# Side-chain swaps in an antibody Fv against ribonuclease VapC

The target was ribonuclease VapC from an Omnitrophica bacterium.

Target sequence: MKCFVDSSAWIALADRTDQYHLQASAFLRQLSASDLLHTSNYVLAETITRLRRTAGHHVAVRWAEDCRKSHLLHIHYGDQEVDDAALQIFKKYADQELSFVDCASMALMERLNIERIFAFDEDFRKSGFLLVP

Starting Fv, numbered sequentially along each chain: VH: EVQLVESGGGLVQPGGSLRLSCAASGFTFSDYAMHWVRQAPGKGLEWVAYIDTYNGDTYYADSVKGRFTISADTSKNTAYLQMNSLRAEDTAVYYCARDLLRFGVPLNYFAYWGQGTLVTVSS VL: DIQMTQSPSSLSASVGDRVTITCRASQSIENALAWYQQKPGKAPKLLIYSANNLQSGVPSRFSGSRSGTDFTLTISSLQPEDFATYYCQQAESTPFTFGQGTKVEIK

In silico complex, binder last:
Amino acid sequence: MKCFVDSSAWIALADRTDQYHLQASAFLRQLSASDLLHTSNYVLAETITRLRRTAGHHVAVRWAEDCRKSHLLHIHYGDQEVDDAALQIFKKYADQELSFVDCASMALMERLNIERIFAFDEDFRKSGFLLVP
Amino acid sequence: EVQLVESGGGLVQPGGSLRLSCAASGFTFSDYAMHWVRQAPGKGLEWVAYIDTYNGDTYYADSVKGRFTISADTSKNTAYLQMNSLRAEDTAVYYCARDLLRFGVPLNYFAYWGQGTLVTVSS
Amino acid sequence: DIQMTQSPSSLSASVGDRVTITCRASQSIENALAWYQQKPGKAPKLLIYSANNLQSGVPSRFSGSRSGTDFTLTISSLQPEDFATYYCQQAESTPFTFGQGTKVEIK
């Protein structure tokens, strides 16, 4: 299985007090070495920053190190082309509450032909992606 | 360096009690689940119990439920196994183990083990 | 409870042999399986987790695979330090059960 992971899902995993922690954990436990997770440097930056504030420095560091070590996770580093595409998506959907990070995720998902997003943000479903779990 | 050191094992008569300790260092204790796994002499491994040190949730094997209590003191980085109403079949080396954590999720694989402490239940 | 059945219970092999140990779960556990190595008087050592993920520091001659509820540990070329007892363990649900063990002995 191939899916993109949003910061809402990462935070749900890493922060045991998150309302979605149990749902997110159950989904992660089903994955194997043949499943491939995708995320971006934009999502990483957002996630580390939020975890530092809400769960503590050691949680943010441990999570970031797990991302670097994991064979299940491919981290995509955006370039100017991704930034430009994200901005076009951001401009196009003026009547939705998409963040720029969400738009960068959508741009990368389109480039990578990924339909599934691991997230707890309904705006992804409204934008035509298959929201998992 | 992750270290787990068990203590408190010994000889006890049937019906007696012992408390085992697992002193932990080299990691943030409250982030992980701690497990007890035992091995009777010449036999295989048997999972006994775990505690999630963050929220205090506990689970037990049926063979020890009602007799054993797992606990943790996060201020001392120590997990405990209180063993009551001991029986001959509880004779084993008792290991404490720390789970493998990924992305904040305990995966229930035992990546780190102590050296074990022997409990002998005999009259 | 999920029962884990290992086979064989023991085997004899020579240095350089390919060794295969199997473990069957009594019900689906997806990929929630680990393999451990234990030498006499020592704590077990994690080799493989999630069916086929090699733990850090474990030699690449160890590998794991899954077919349904059947799991296999393979040692591609047995080394002198690999003579030990091997256990599988399911991590799907409590109680986290182990197989009965497979003793690998020098021939």

Every structure and every effect on binding described here was predicted by computer, and none was measured.

## Heavy-chain Y32I and Y54T

The first candidate combined heavy-chain Y32I in CDR-H1 with Y54T in CDR-H2, and it ranked lower than the starting design. Tyr54 had rested against target Arg16 and Thr17, whereas the shorter threonine reached only Arg16. Tyr32 had grazed target Arg16, and isoleucine found no lasting partner. Other contacts shifted too, including the loss of a backbone hydrogen bond from heavy-chain Asp31 to target Arg16. One or both rings may have helped seat the loops, and both tyrosines were kept.

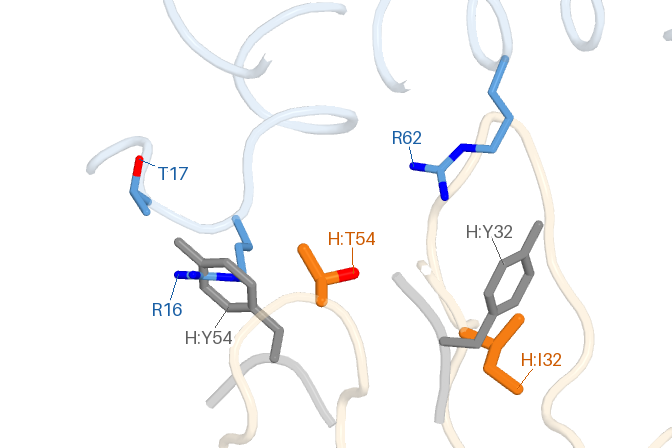
Heavy-chain Y32I and Y54T, with old side chains in gray, new ones in orange, and target Arg16, Thr17 and Arg62 in blue. Throughout, dashed lines are the polar contacts of just the one model drawn; the description keeps to bonds found in a majority of the models.

## Heavy-chain P106N

Heavy-chain P106N, in CDR-H3, came out ahead in the prediction. Proline and asparagine both made a backbone hydrogen bond to target Arg29, so the contacts did not explain the gain. Removing the proline ring may have let the loop settle more comfortably. This candidate became the working design.

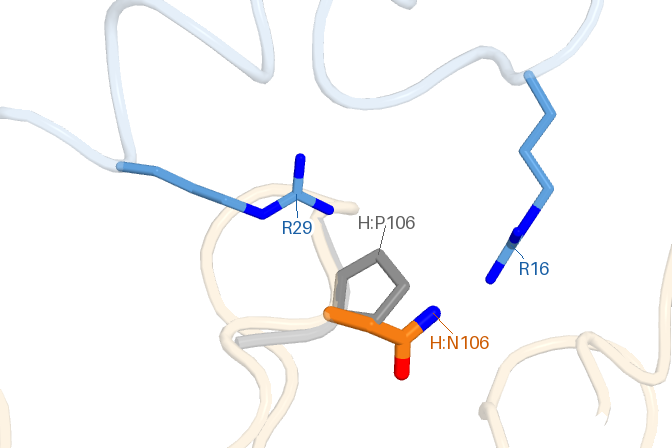
Heavy-chain P106N beside target Arg16 and Arg29.

## Heavy-chain V105I

The neighboring swap, heavy-chain V105I, was predicted to be harmful. Isoleucine touched the same target residues as valine: Leu13, Ser25, Leu28 and Arg29. However, the hydrogen bond between the backbones of heavy-chain Phe103 and target Ala14 disappeared. Valine probably filled the space already, so that an extra carbon nudged the loop out of place. Val105 stayed.

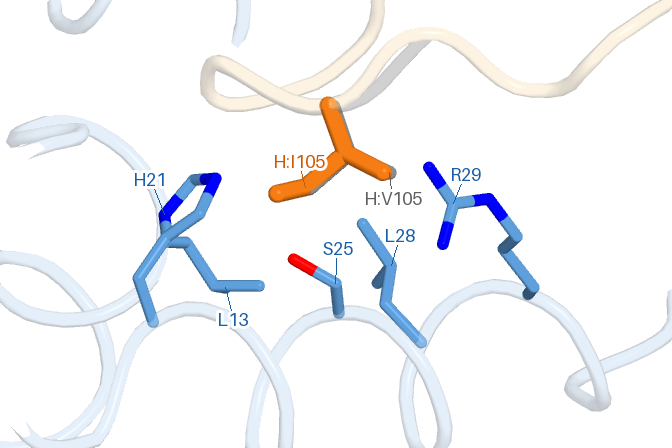
Heavy-chain V105I among target Leu13, His21, Ser25, Leu28 and Arg29.

## Light-chain E92S

Light-chain E92S, in CDR-L3, left the ranking about the same. Glutamate had only brushed target Gln30, and serine made no consistent contact, which suggested that the acidic side chain contributed little. The swap appeared harmless but was not carried forward.

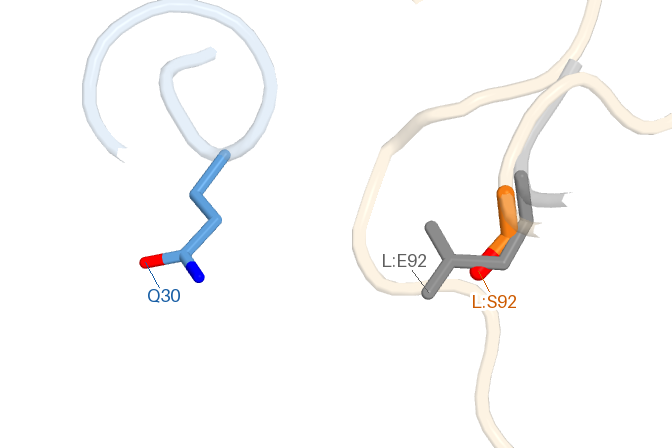
Light-chain E92S near target Gln30.

## Heavy-chain L101R

With heavy-chain L101R in CDR-H3, the candidate came out behind the working design. Leucine had lain against target Arg62. Arginine formed a salt bridge with target Asp66, but also brought its positive charge close to Arg62. Although some contacts appeared elsewhere, heavy-chain Phe103 lost its backbone bond to target Ala14 and its packing against Trp63. Repulsion and a disturbed loop plausibly outweighed the new salt bridge, and leucine was retained.

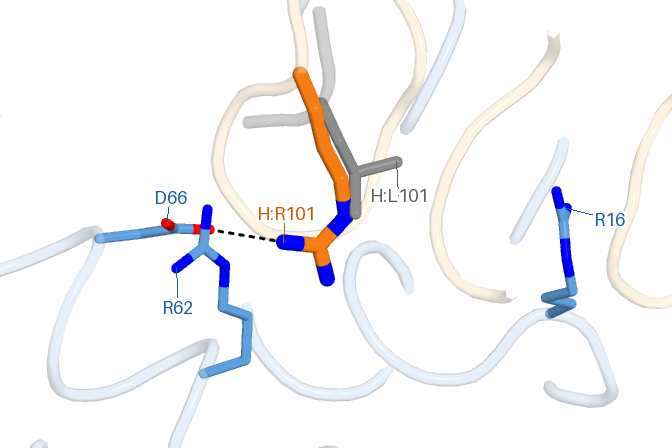
Heavy-chain L101R with target Arg16, Arg62 and Asp66.

## Heavy-chain F103L

Heavy-chain F103L, also in CDR-H3, ranked far lower. The phenylalanine had nestled among target Trp10, Leu13, Leu28, Trp63, Asp66, Cys67, Ser70 and Leu73, while its backbone hydrogen-bonded to Ala14 and Asp66. With leucine, the Fv could no longer be placed reliably on the target. This largely hydrophobic pocket seemed to need the size and flat face of the ring, which leucine lacks. The swap was dropped.

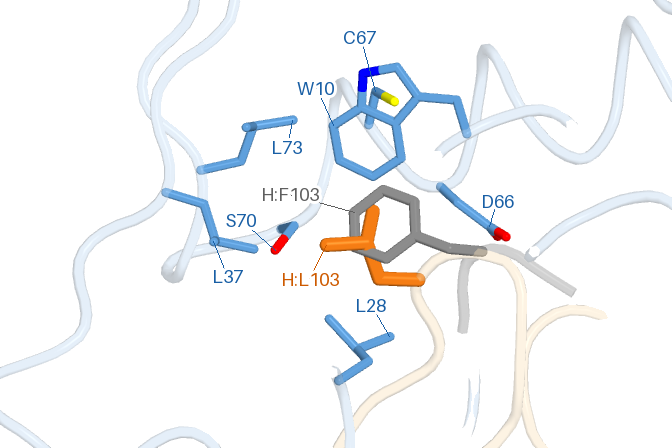
Heavy-chain F103L amid target residues including Trp10, Leu28, Cys67 and Leu73.

## Heavy-chain F103L and G104R

Pairing heavy-chain F103L with G104R put the candidate far behind the working design. Gly104 had made light contact with target Leu13, Ala14, His21, Arg62 and Asp66, and the double swap gave no dependable binding geometry. Arginine might have been too bulky for that spot, but F103L alone had already produced such a loss. The result showed only that G104R did not rescue it, and neither swap was kept.

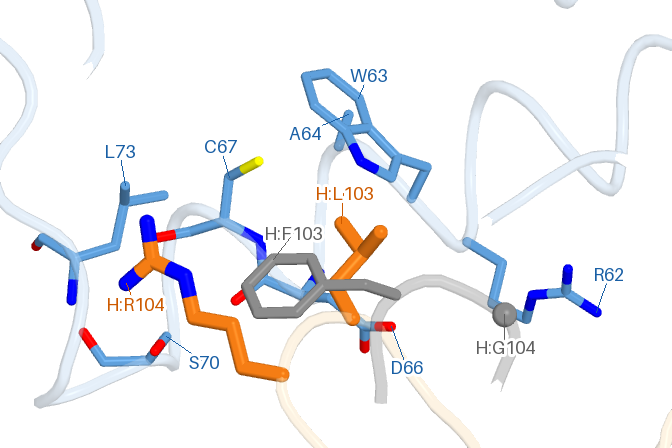
Heavy-chain F103L and G104R, laid onto the working design's pose near target Arg62, Trp63, Asp66 and Cys67.

## Heavy-chain F103I and light-chain E92Y

Together, heavy-chain F103I and light-chain E92Y were predicted to be very harmful. The modelled complex was too uncertain to reveal new contacts. Neither swap was tried alone, but F103I was the likelier cause: it replaced the pocket-filling ring with a smaller, branched side chain, whereas light-chain Glu92 had merely skimmed target Gln30. Both were discarded.

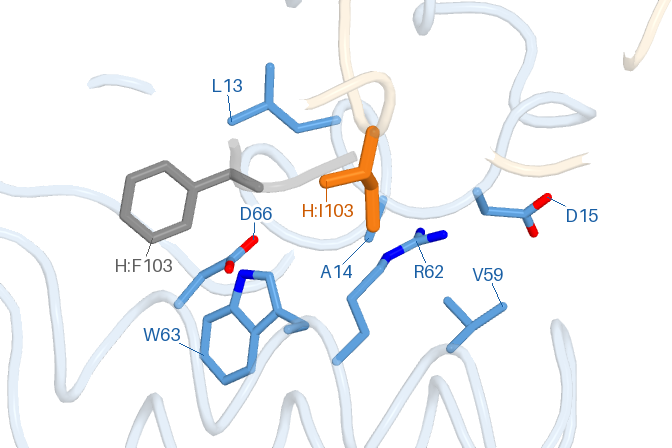
Heavy-chain F103I, overlaid on the working design's pose beside target Leu13, Ala14, Trp63 and Asp66.

## Heavy-chain N108R

The candidate carrying heavy-chain N108R in CDR-H3 ranked far lower. Asparagine had made only a glancing contact with target Arg29, yet with arginine no convincing complex emerged. The longer, positive side chain may have repelled Arg29 or disrupted the shape of the loop. Sparse contact was thus no guarantee that a position would tolerate change. Asn108 remained.

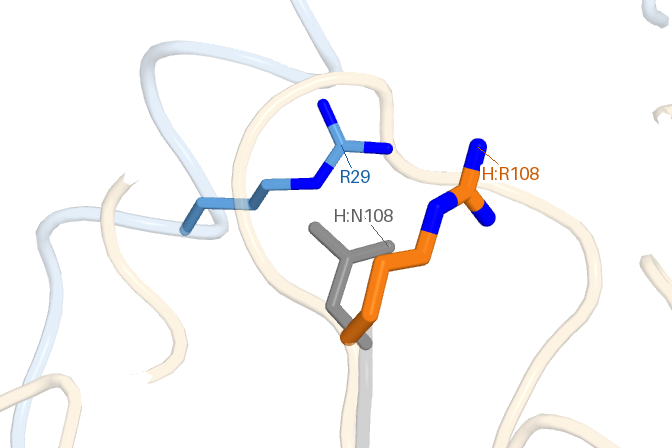
Heavy-chain N108R, placed on the working design's pose next to target Arg29.

## Heavy-chain D31N

Heavy-chain D31N, in CDR-H1, came out far behind in the prediction. Aspartate had packed against target Arg62 and formed a salt bridge with it, while hydrogen-bonding to His58 and, through its backbone, to Arg16. Asparagine made only a hydrogen bond to Arg62. Heavy-chain Thr28 also left target His58, and heavy-chain Phe103 lost its bond to target Ala14. Because aspartate and asparagine are nearly the same shape, the missing charge was the probable cause. The aspartate was kept.

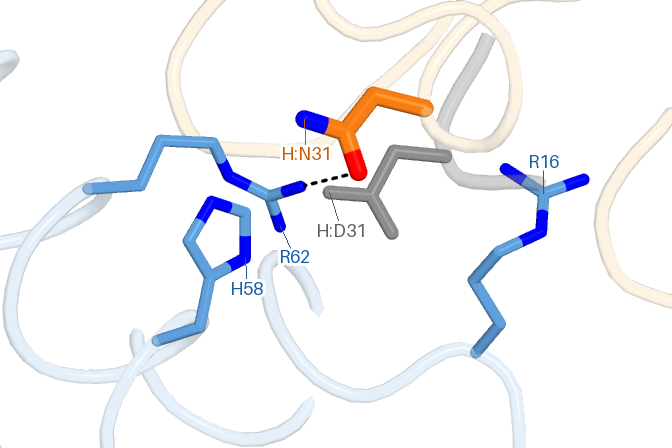
Heavy-chain D31N with target Arg16, His58 and Arg62.

## Light-chain A32L and N53T

Light-chain A32L in CDR-L1 and N53T in CDR-L2 were jointly predicted to be helpful. Alanine had made no stable contact, whereas the longer leucine packed against target Arg29, whose side chain offers a nonpolar stem. Asparagine had scarcely reached target Ala33, whereas threonine hydrogen-bonded to its backbone. Either swap or both could have supplied the gain, and both entered the working design.

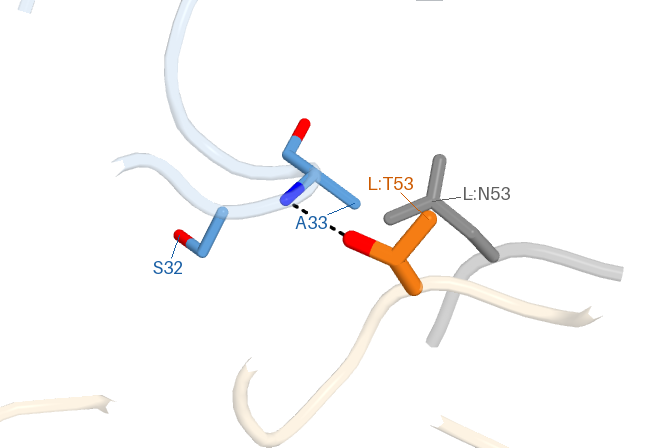
Light-chain N53T beside target Ser32 and Ala33.

## Heavy-chain D31T

Heavy-chain D31T ranked lower than the updated working design. Threonine kept the backbone bond to target Arg16, and it both packed against and hydrogen-bonded to target Arg62. The salt bridge and the hydrogen bond to target His58 were gone, however, as was the contact of heavy-chain Thr28 with His58. As with asparagine, a neutral polar group apparently could not replace the carboxylate, so Asp31 stayed.

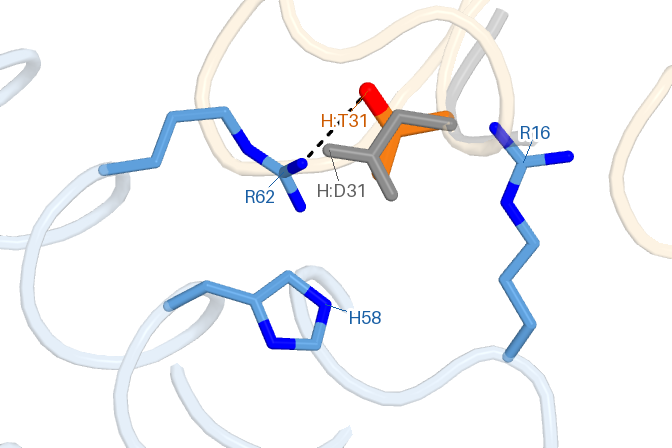
Heavy-chain D31T near target Arg16, His58 and Arg62.

## Heavy-chain R102L

With heavy-chain R102L in CDR-H3, the candidate ranked higher. Arginine had lightly touched target Leu28 and Asp66. Leucine kept those contacts and also grazed target Leu72. A nonpolar side chain may have suited the neighboring leucines better, although such faint contacts made this a tentative explanation. The swap joined the working design.

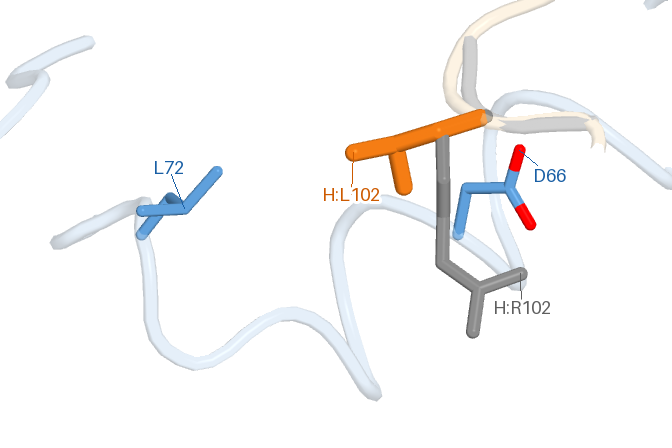
Heavy-chain R102L with target Asp66 and Leu72.

## Heavy-chain L102K

At the same position, heavy-chain L102K was predicted to be harmful. Lysine still brushed target Leu28 and Asp66 but lost Leu72, and light-chain Asn31 no longer rested on target Ser32. Both positive side chains had now ranked below leucine despite the nearby target Asp66, which supported a preference for nonpolar character. Leu102 was retained.

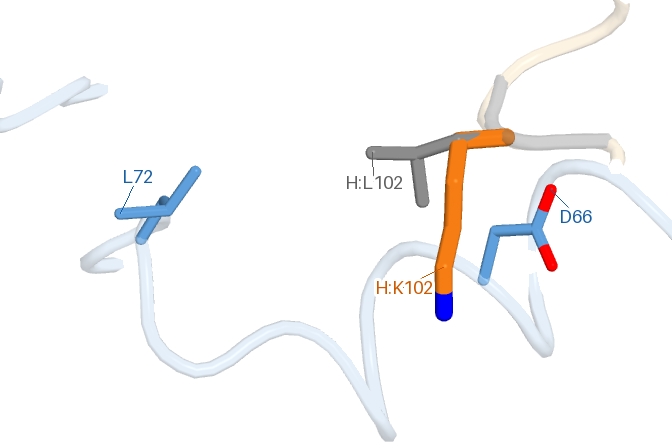
Heavy-chain L102K beside target Asp66 and Leu72.

## Heavy-chain L101F

Heavy-chain L101F came out about level with the working design. Phenylalanine lay against target Arg62 as leucine had, although light-chain Asn31 and Asn52 lost contacts along target Ser32 to Ser34. Position 101 seemed to accept either hydrophobic side chain more readily than arginine. The swap was not adopted.

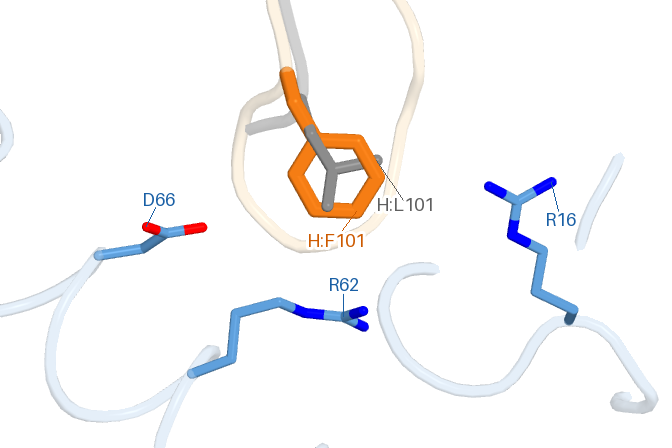
Heavy-chain L101F near target Arg16, Arg62 and Asp66.

## The final design and what VapC favored

The best design carried heavy-chain R102L and P106N with light-chain A32L and N53T. It ranked far higher than the start, and its interface was predicted with confidence.

Final Fv: VH: EVQLVESGGGLVQPGGSLRLSCAASGFTFSDYAMHWVRQAPGKGLEWVAYIDTYNGDTYYADSVKGRFTISADTSKNTAYLQMNSLRAEDTAVYYCARDLLLFGVNLNYFAYWGQGTLVTVSS VL: DIQMTQSPSSLSASVGDRVTITCRASQSIENLLAWYQQKPGKAPKLLIYSANTLQSGVPSRFSGSRSGTDFTLTISSLQPEDFATYYCQQAESTPFTFGQGTKVEIK

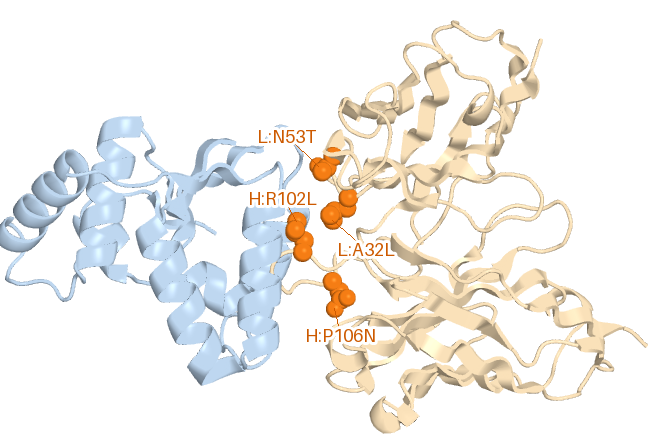
The whole final complex, with the target in pale blue, the binder in pale orange, and side chains changed from the start as orange spheres.

The predictions favored an interface anchored by two heavy-chain residues: aromatic Phe103 in the pocket lined by target Trp10, Leu28, Trp63 and Leu73, and negatively charged Asp31 beside target His58 and Arg62. Heavy-chain Asp52 and Tyr54 added a salt bridge and packing at target Arg16.

Elsewhere in CDR-H3, they favored leucine or phenylalanine at 101, leucine at 102, compact valine at 105, and asparagine at 106 and 108. Light-chain Leu32 and Thr53 were favored as a pair, reaching target Arg29 and the backbone of Ala33.

They argued against aliphatic replacements for heavy-chain Phe103, neutral replacements for Asp31, extra bulk at 105, and removing Tyr32 and Tyr54 together. They also disfavored positive side chains at heavy-chain 101, 102 and 108, even where one formed a salt bridge with the target.